Engineer: The target is a bacterial NIF system FeS cluster assembly NifU C-terminal domain-containing protein, and the binder is a nanobody.

Target sequence: MSIEARIEEALIPIREAIQTDGGDVEFVSYDEDLKTVFVSLTGQCVGCPASVMTLKMGVERAIRQEIPEIEHVEAY

Starting nanobody: QLQLVESGGGLVQAGGSMRLSCAASGTDGKLIHGWHRQAPGKQRELVAKIVHDVARYDDSVKGRFTISRDNTKNTVYLQMNSLKVEDTAVYYCAASPIGKPGELYWGQGTQVTVSS

Computed backbone of the complex, before any changes:
């Protein structure tokens, strides 16, 4: 299973939680050298910078629990 | 349409410092930037890579080289300190759009020569 497919699977429960709060997260790409996942965060609750940072950190924690070799998640 | 132009290369004495620049043009998209180098008779190798505030370095240059980005000029820099003769190579700027990771663009290269 590709790292991209593993990322998509890890995002399923995360996306469901975010959608409950009126937002969404989509996988954009993964950079192997930087061990960084890029996601797109959208929706009404992502307009505040503090909320975006908290959401990004939560997505990062959840992805890294499933895929420990990933080091960073960034909003695209 | 994405074009990358390197500058700043040349001759430097071992132990010295040099700063390379890479100006990107022809896109509005966000880029993952990198520096690669190719020494005579060797394969091209990744030296450093950056996106936003996340950077990674080849082990041979950690602590000596720093990659940085100037968002206002769409320009990426490689600061090279404590240069060694083995750092002699053609240095290439590279960039890849974040949304299109299979697309990789290269500059023409700039020669860095470290003399002892």
């Amino acid at each position: 299973m590709s790292i991209e497919a593993r990322i998509e699977e890890a995002l399923i429960p995360i996306r469901e939680a975010i959608q409950t709060d009126g937002g969404d997260v989509e996988f954009v790409s993964y950079d192997e050298d930087l061990k960084t996942v890029f996601v797109s965060l959208t929706g009404q609750c992502v307009g505040c910078p503090a909320s975006v940072m908290t959401l990004k950190m939560g997505v990062e924690r959840a992805i890294r629990q499933e895929i420990p070799e990933i080091e960073h998640v960034e909003a695209y | 349409q994405l074009q990358l132009v390197e500058s700043g290369g040349g001759l430097v004495q071992a132990g010295g410092s040099m700063r390379l620049s890479c100006a990107a043009s022809g896109t509005d998209g966000k880029l993952i930037h990198g520096w690669h180098r190719q020494a005579p008779g060797k394969q091209r190798e990744l030296v450093a890579k950056i996106v936003h505030d996340v950077a990674r370095y080849d082990d041979s240059v950690k602590g000596r080289f720093t990659i940085s980005r100037d968002n206002t000029k769409n320009t990426v820099y490689l600061q090279m300190n404590s240069l060694k003769v083995e750092d002699t190579a053609v240095y290439y700027c590279a960039a890849s759009p974040i949304g299109k990771p299979g697309e990789l663009y290269w500059g023409q290269g700039t020669q860095v020569t470290v003399s002892s």

Where does it sit?

Analyst: Against several target strands and adjoining loops, where hydrophobic L34, F38 and Y76 lie among acidic D31, D33 and E74. All structures and binding outcomes here are computed, not measured. Numbering runs sequentially along each chain rather than following an antibody scheme.

Engineer: Tell me plainly whether I32->N, K49->H and I50->Y together help or harm binding.

Analyst: They are predicted to harm it. Originally, binder I32 rests against target D31 and F38, K49 forms salt bridges with target D31 and D33, and I50 grazes target L34. The variant cannot be placed reliably. Lost packing and charge pairing are plausible causes, but no single substitution can be blamed. The start remains the working design.

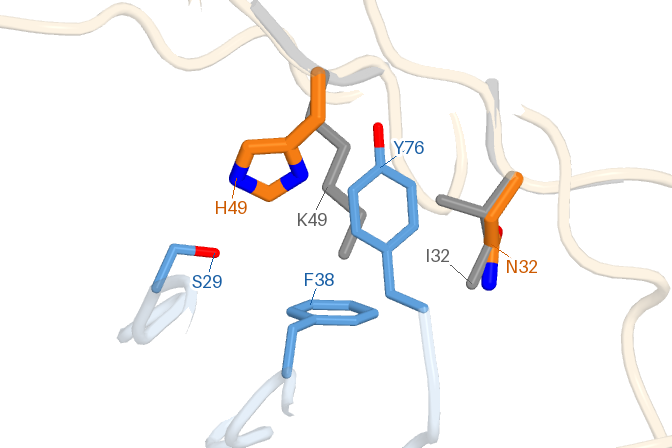
K49->H and I32->N near target S29, F38 and Y76, with the old binder overlaid on the new pose, old side chains gray, new ones orange and target residues blue. The close-ups each come from a single predicted structure, whose polar contacts are dashed; the text follows the consensus of the predictions, so the two can differ.

Engineer: Would the H52->Y variant bind less well than the working design?

Analyst: Yes, less well in the prediction, so it is dropped. Binder H52, in CDR2, only brushes target E74 and A75. With tyrosine the binding arrangement is uncertain, so the contacts offer no explanation.

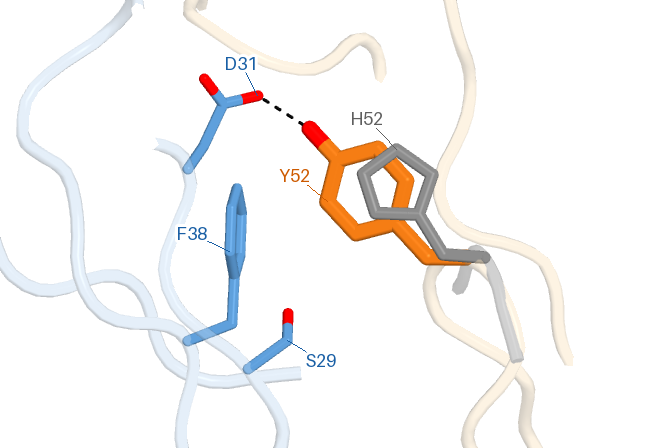
H52->Y with target S29, D31 and F38, the old binder overlaid on the new pose.

Engineer: Would V54->I leave the nanobody binding any differently?

Analyst: Yes, it is predicted to bind far more strongly. In CDR2, valine lies against target L34 and H72. Isoleucine keeps both and reaches target E74, against which binder H52 now also settles. The extra carbon probably fills spare room. This becomes the working design.

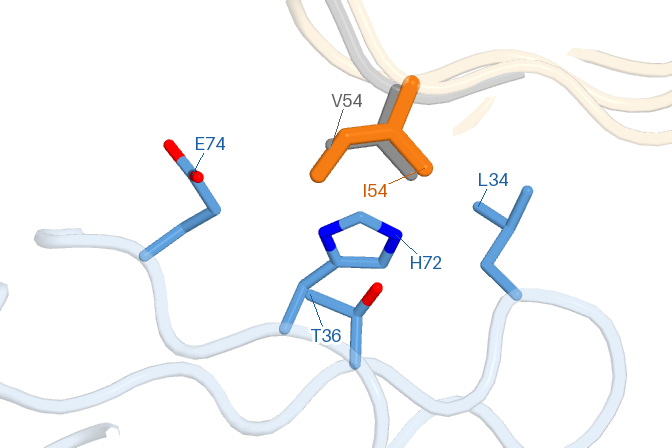
V54->I beside target L34, T36, H72 and E74.

Engineer: What's K49->S likely to do to binding?

Analyst: Likely diminish it greatly, by the prediction. Serine is short and neutral, so it cannot replace this CDR2 lysine's salt bridges to target D31 and D33, and no dependable arrangement emerges. Lysine stays.

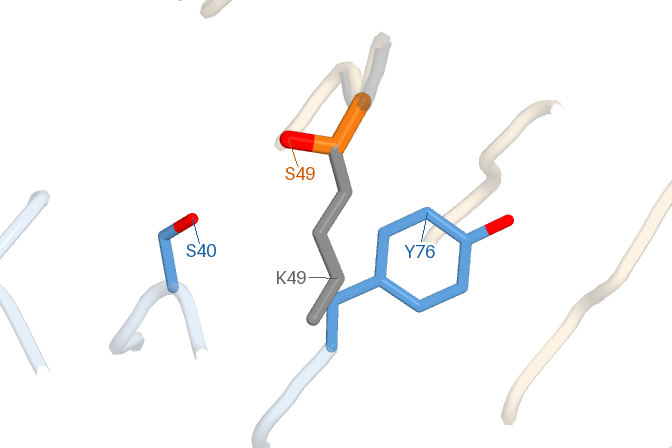
K49->S with target S40 and Y76, the old binder overlaid on the new pose.

Engineer: I'm curious whether V51->A, I54->A and R56->K together leave the target bound more firmly.

Analyst: No, less firmly as modelled, and the set is dropped. Both alanines shrink CDR2's footprint: position 51 loses target L34 and position 54 loses target E74. Binder K56 pairs with target D33 where arginine paired with E71, and binder D53 comes near the like-charged target E74. Thinner packing and repulsion may both contribute.

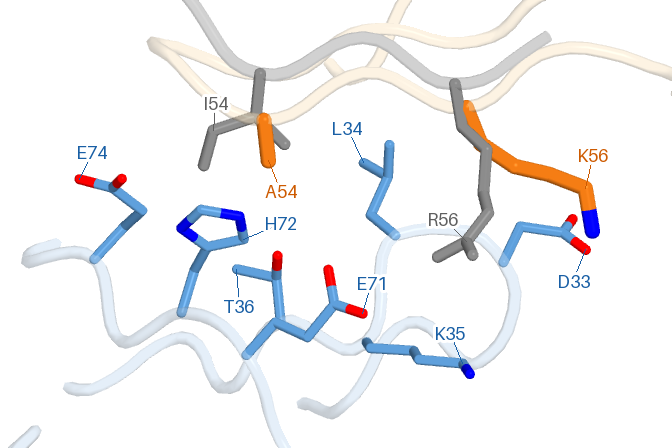
I54->A and R56->K among target D33, L34, K35, E71, H72 and E74.

Engineer: Does K49->M help or harm?

Analyst: It harms predicted binding severely. The salt bridges to target D31 and D33 vanish, and the nanobody sits differently, with methionine against target V28 and Y76. Methionine approximates lysine's length, so the missing charge is the likely cause. Lysine stays.

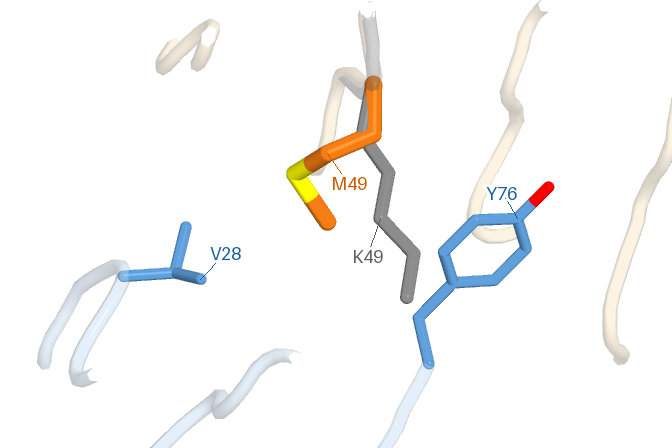
K49->M with target V28 and Y76, the old binder overlaid on the new pose.

Engineer: Would I54->Y bind less well than the working design?

Analyst: Yes, weaker binding is expected. Tyrosine gains a hydrogen bond to target E74 but gives up target L34, while binder H52 loses its own hydrogen bond to that glutamate. The trade apparently fails to repay the lost hydrophobic contact, so isoleucine stays.

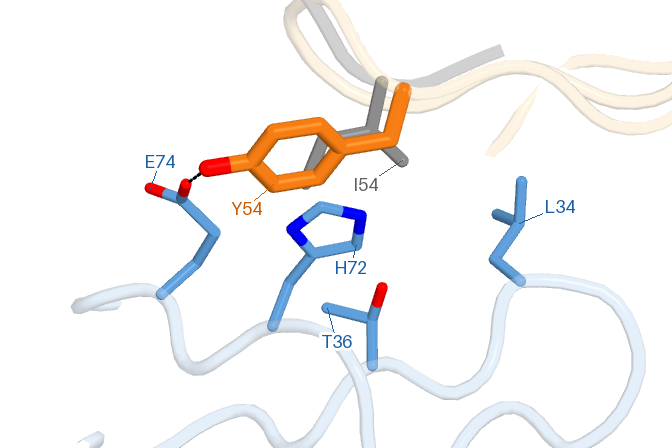
I54->Y beside target L34, T36, H72 and E74.

Engineer: Would I54->H make it bind any differently?

Analyst: Yes, far more weakly in the prediction, and it is not kept. Isoleucine's fit against target L34, H72 and E74 gives way to an uncertain placement. A flat, polar ring probably substitutes poorly for a branched hydrocarbon.

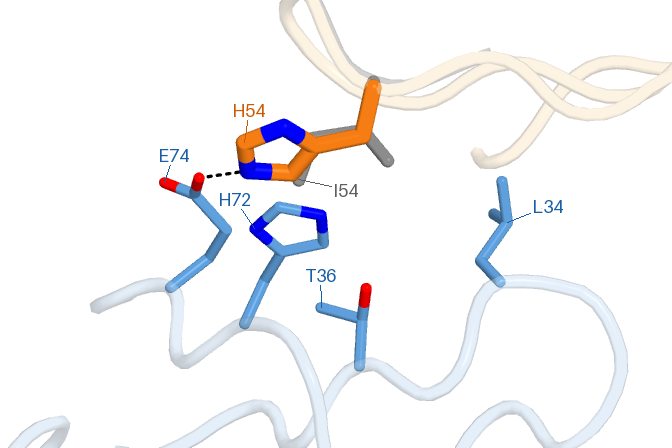
I54->H beside target L34, T36, H72 and E74.

Engineer: What's G99->P likely to do?

Analyst: Enhance binding, according to the prediction. Glycine in CDR3 hardly reaches target V28 and Y76, whereas proline's ring nestles against both and may also stiffen the loop. Binder R56 now forms a salt bridge with target D33 and escapes the like charge of target K35. The working design takes the proline.

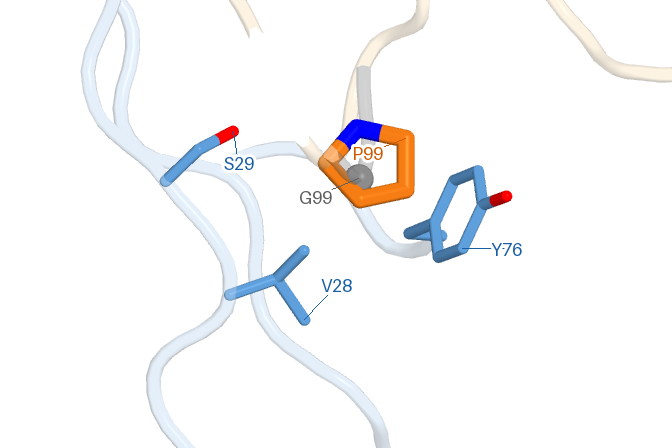
G99->P beside target V28, S29 and Y76.

Engineer: Does I98->S leave the target held more firmly?

Analyst: No, far less firmly as computed. Isoleucine in CDR3 covers target F38 and Y76, and its backbone hydrogen-bonds to target S29. Serine retains only a glancing contact with that tyrosine, and binder I32 and I54 lose some packing too. Isoleucine seems to anchor the wider interface, and it stays.

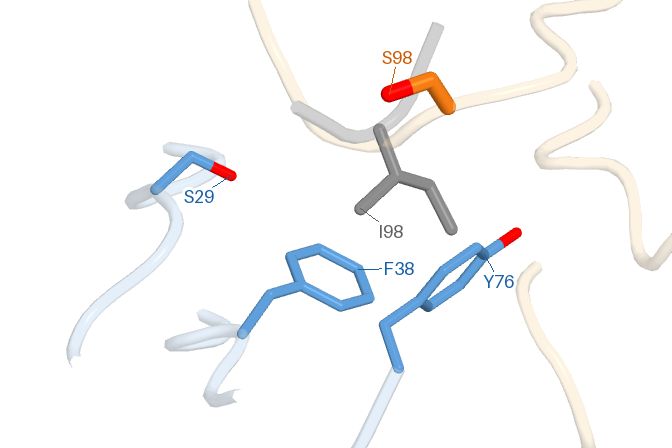
I98->S beside target S29, F38 and Y76.

Engineer: Tell me whether V51->A, H52->Y and R56->K together help or harm.

Analyst: They help predicted binding, and all three enter the working design. Binder A51 keeps target F38 but releases L34. Binder Y52 still lies against target E74, trades histidine's hydrogen bond there for one to the target A75 backbone, and reaches F38. Binder K56 preserves the bridge to target D33, and I54 adds target T36. Since H52->Y alone scored worse earlier, alanine may make room for the ring, although no design isolates that pairing and positions 54 and 99 have also changed since.

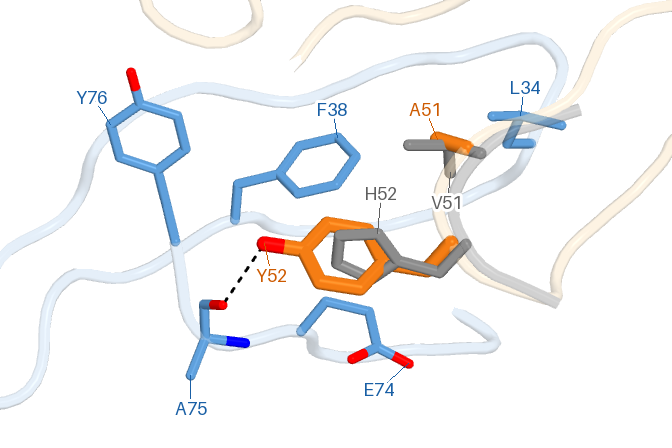
H52->Y and V51->A beside target L34, F38, E74, A75 and Y76.

Engineer: Would a design with A51->F, I54->Y and P99->F bind less well?

Analyst: Yes, less well as modelled, so it is set aside. Binder F51 touches target F38, while neighbouring Y52 loses its hold on target F38, E74 and A75, which suggests crowding. Binder Y54 hydrogen-bonds to target E74 but loses L34, and binder F99 loses target Y76. Any of these could contribute.

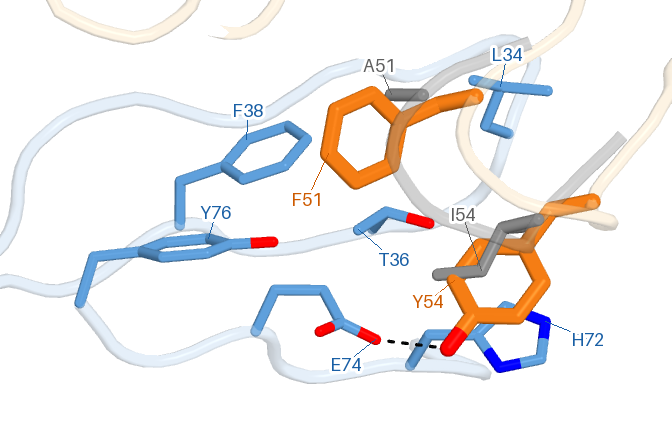
I54->Y and A51->F among target L34, T36, F38, H72, E74 and Y76.

Engineer: Would I32->P change how it binds?

Analyst: Yes, predicted binding is much weaker. This CDR1 position keeps target F38 but loses D31. Elsewhere, binder K56 loses its bridge to target D33, I98 its hydrogen bond to target S29, and P99 its contact with target V28. Proline's constrained backbone may shift the whole binding face. Isoleucine stays.

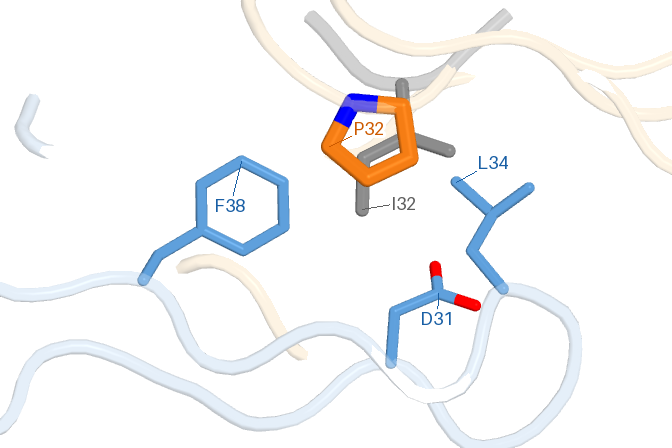
I32->P beside target D31, L34 and F38.

Engineer: What's K56->R likely to do?

Analyst: Essentially nothing to predicted binding. Either side chain lies against target D33 and forms a salt bridge with it, so the two appear interchangeable here. The working design keeps lysine.

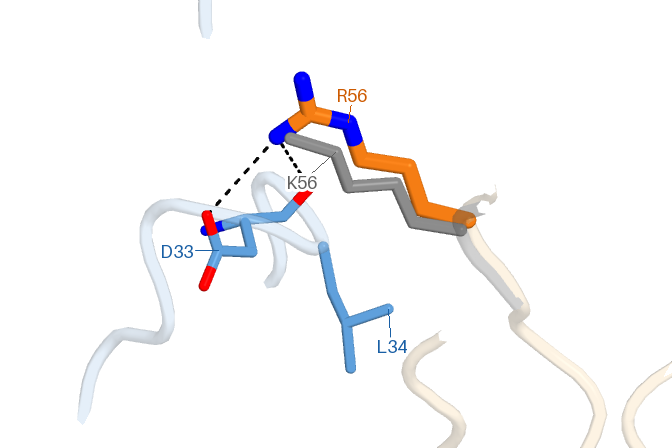
K56->R beside target D33 and L34.

Engineer: I'm curious whether A55->I leaves the target bound more firmly.

Analyst: No, about as firmly in the prediction, so alanine stays. Both residues merely skim target L34 from CDR2. Binder K56 loses its bridge to target D33 without evident cost, which suggests that bridge is dispensable.

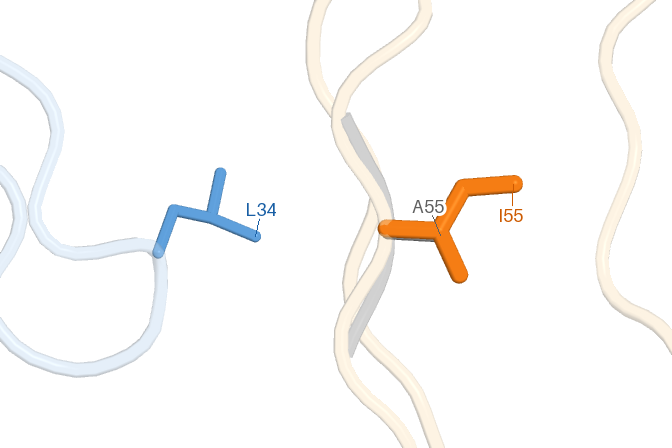
A55->I beside target L34.

Engineer: Plainly, does K30->E help or harm?

Analyst: Neither, really, as computed. Both CDR1 side chains lean on target Y76, so charge seems to matter little there. Binder P99 loses contact with target V28, with no clear penalty. Lysine stays.

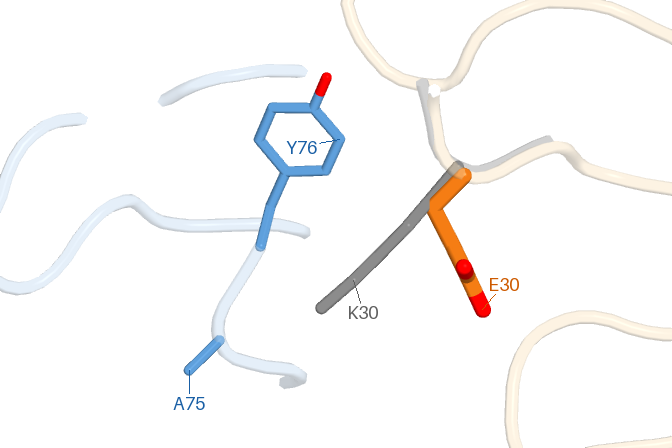
K30->E beside target A75 and Y76.

Engineer: Which design comes out best overall?

Analyst: The one carrying V51->A, H52->Y, V54->I, R56->K and G99->P. It is predicted to bind far better than the start, with a confidently modelled interface.

Its sequence: QLQLVESGGGLVQAGGSMRLSCAASGTDGKLIHGWHRQAPGKQRELVAKIAYDIAKYDDSVKGRFTISRDNTKNTVYLQMNSLKVEDTAVYYCAASPIPKPGELYWGQGTQVTVSS

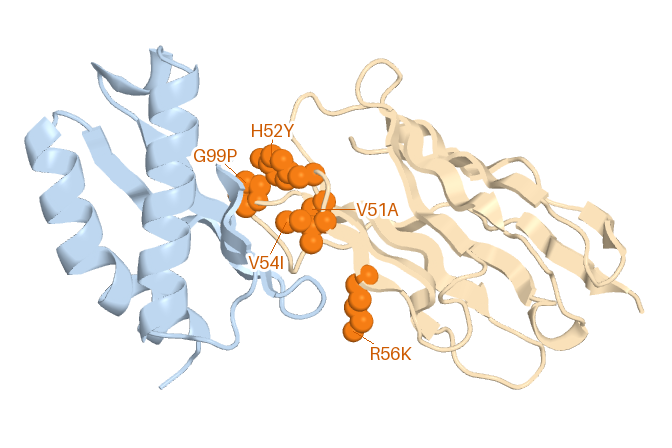
The whole final complex, with the target pale blue, the binder pale orange and side chains that differ from the start as orange spheres.

Engineer: What does this target want from a binder?

Analyst: The predictions favor a positive charge at binder position 49, facing target D31 and D33, surrounded by closely fitted hydrophobic contacts. Binder I32 and I98 cover target F38, while binder I98 and P99 meet target Y76. At binder position 54, against target L34, H72 and E74, isoleucine does better than valine, tyrosine or histidine. Binder Y52 is favored in the company of a small A51, though not as a lone change to the start.

Binder position 56 accepts lysine or arginine, and 30 and 55 tolerate the substitutions tried. The predictions argue against neutral residues at 49, a small polar residue at 98, proline at 32 and aromatic rings at 54.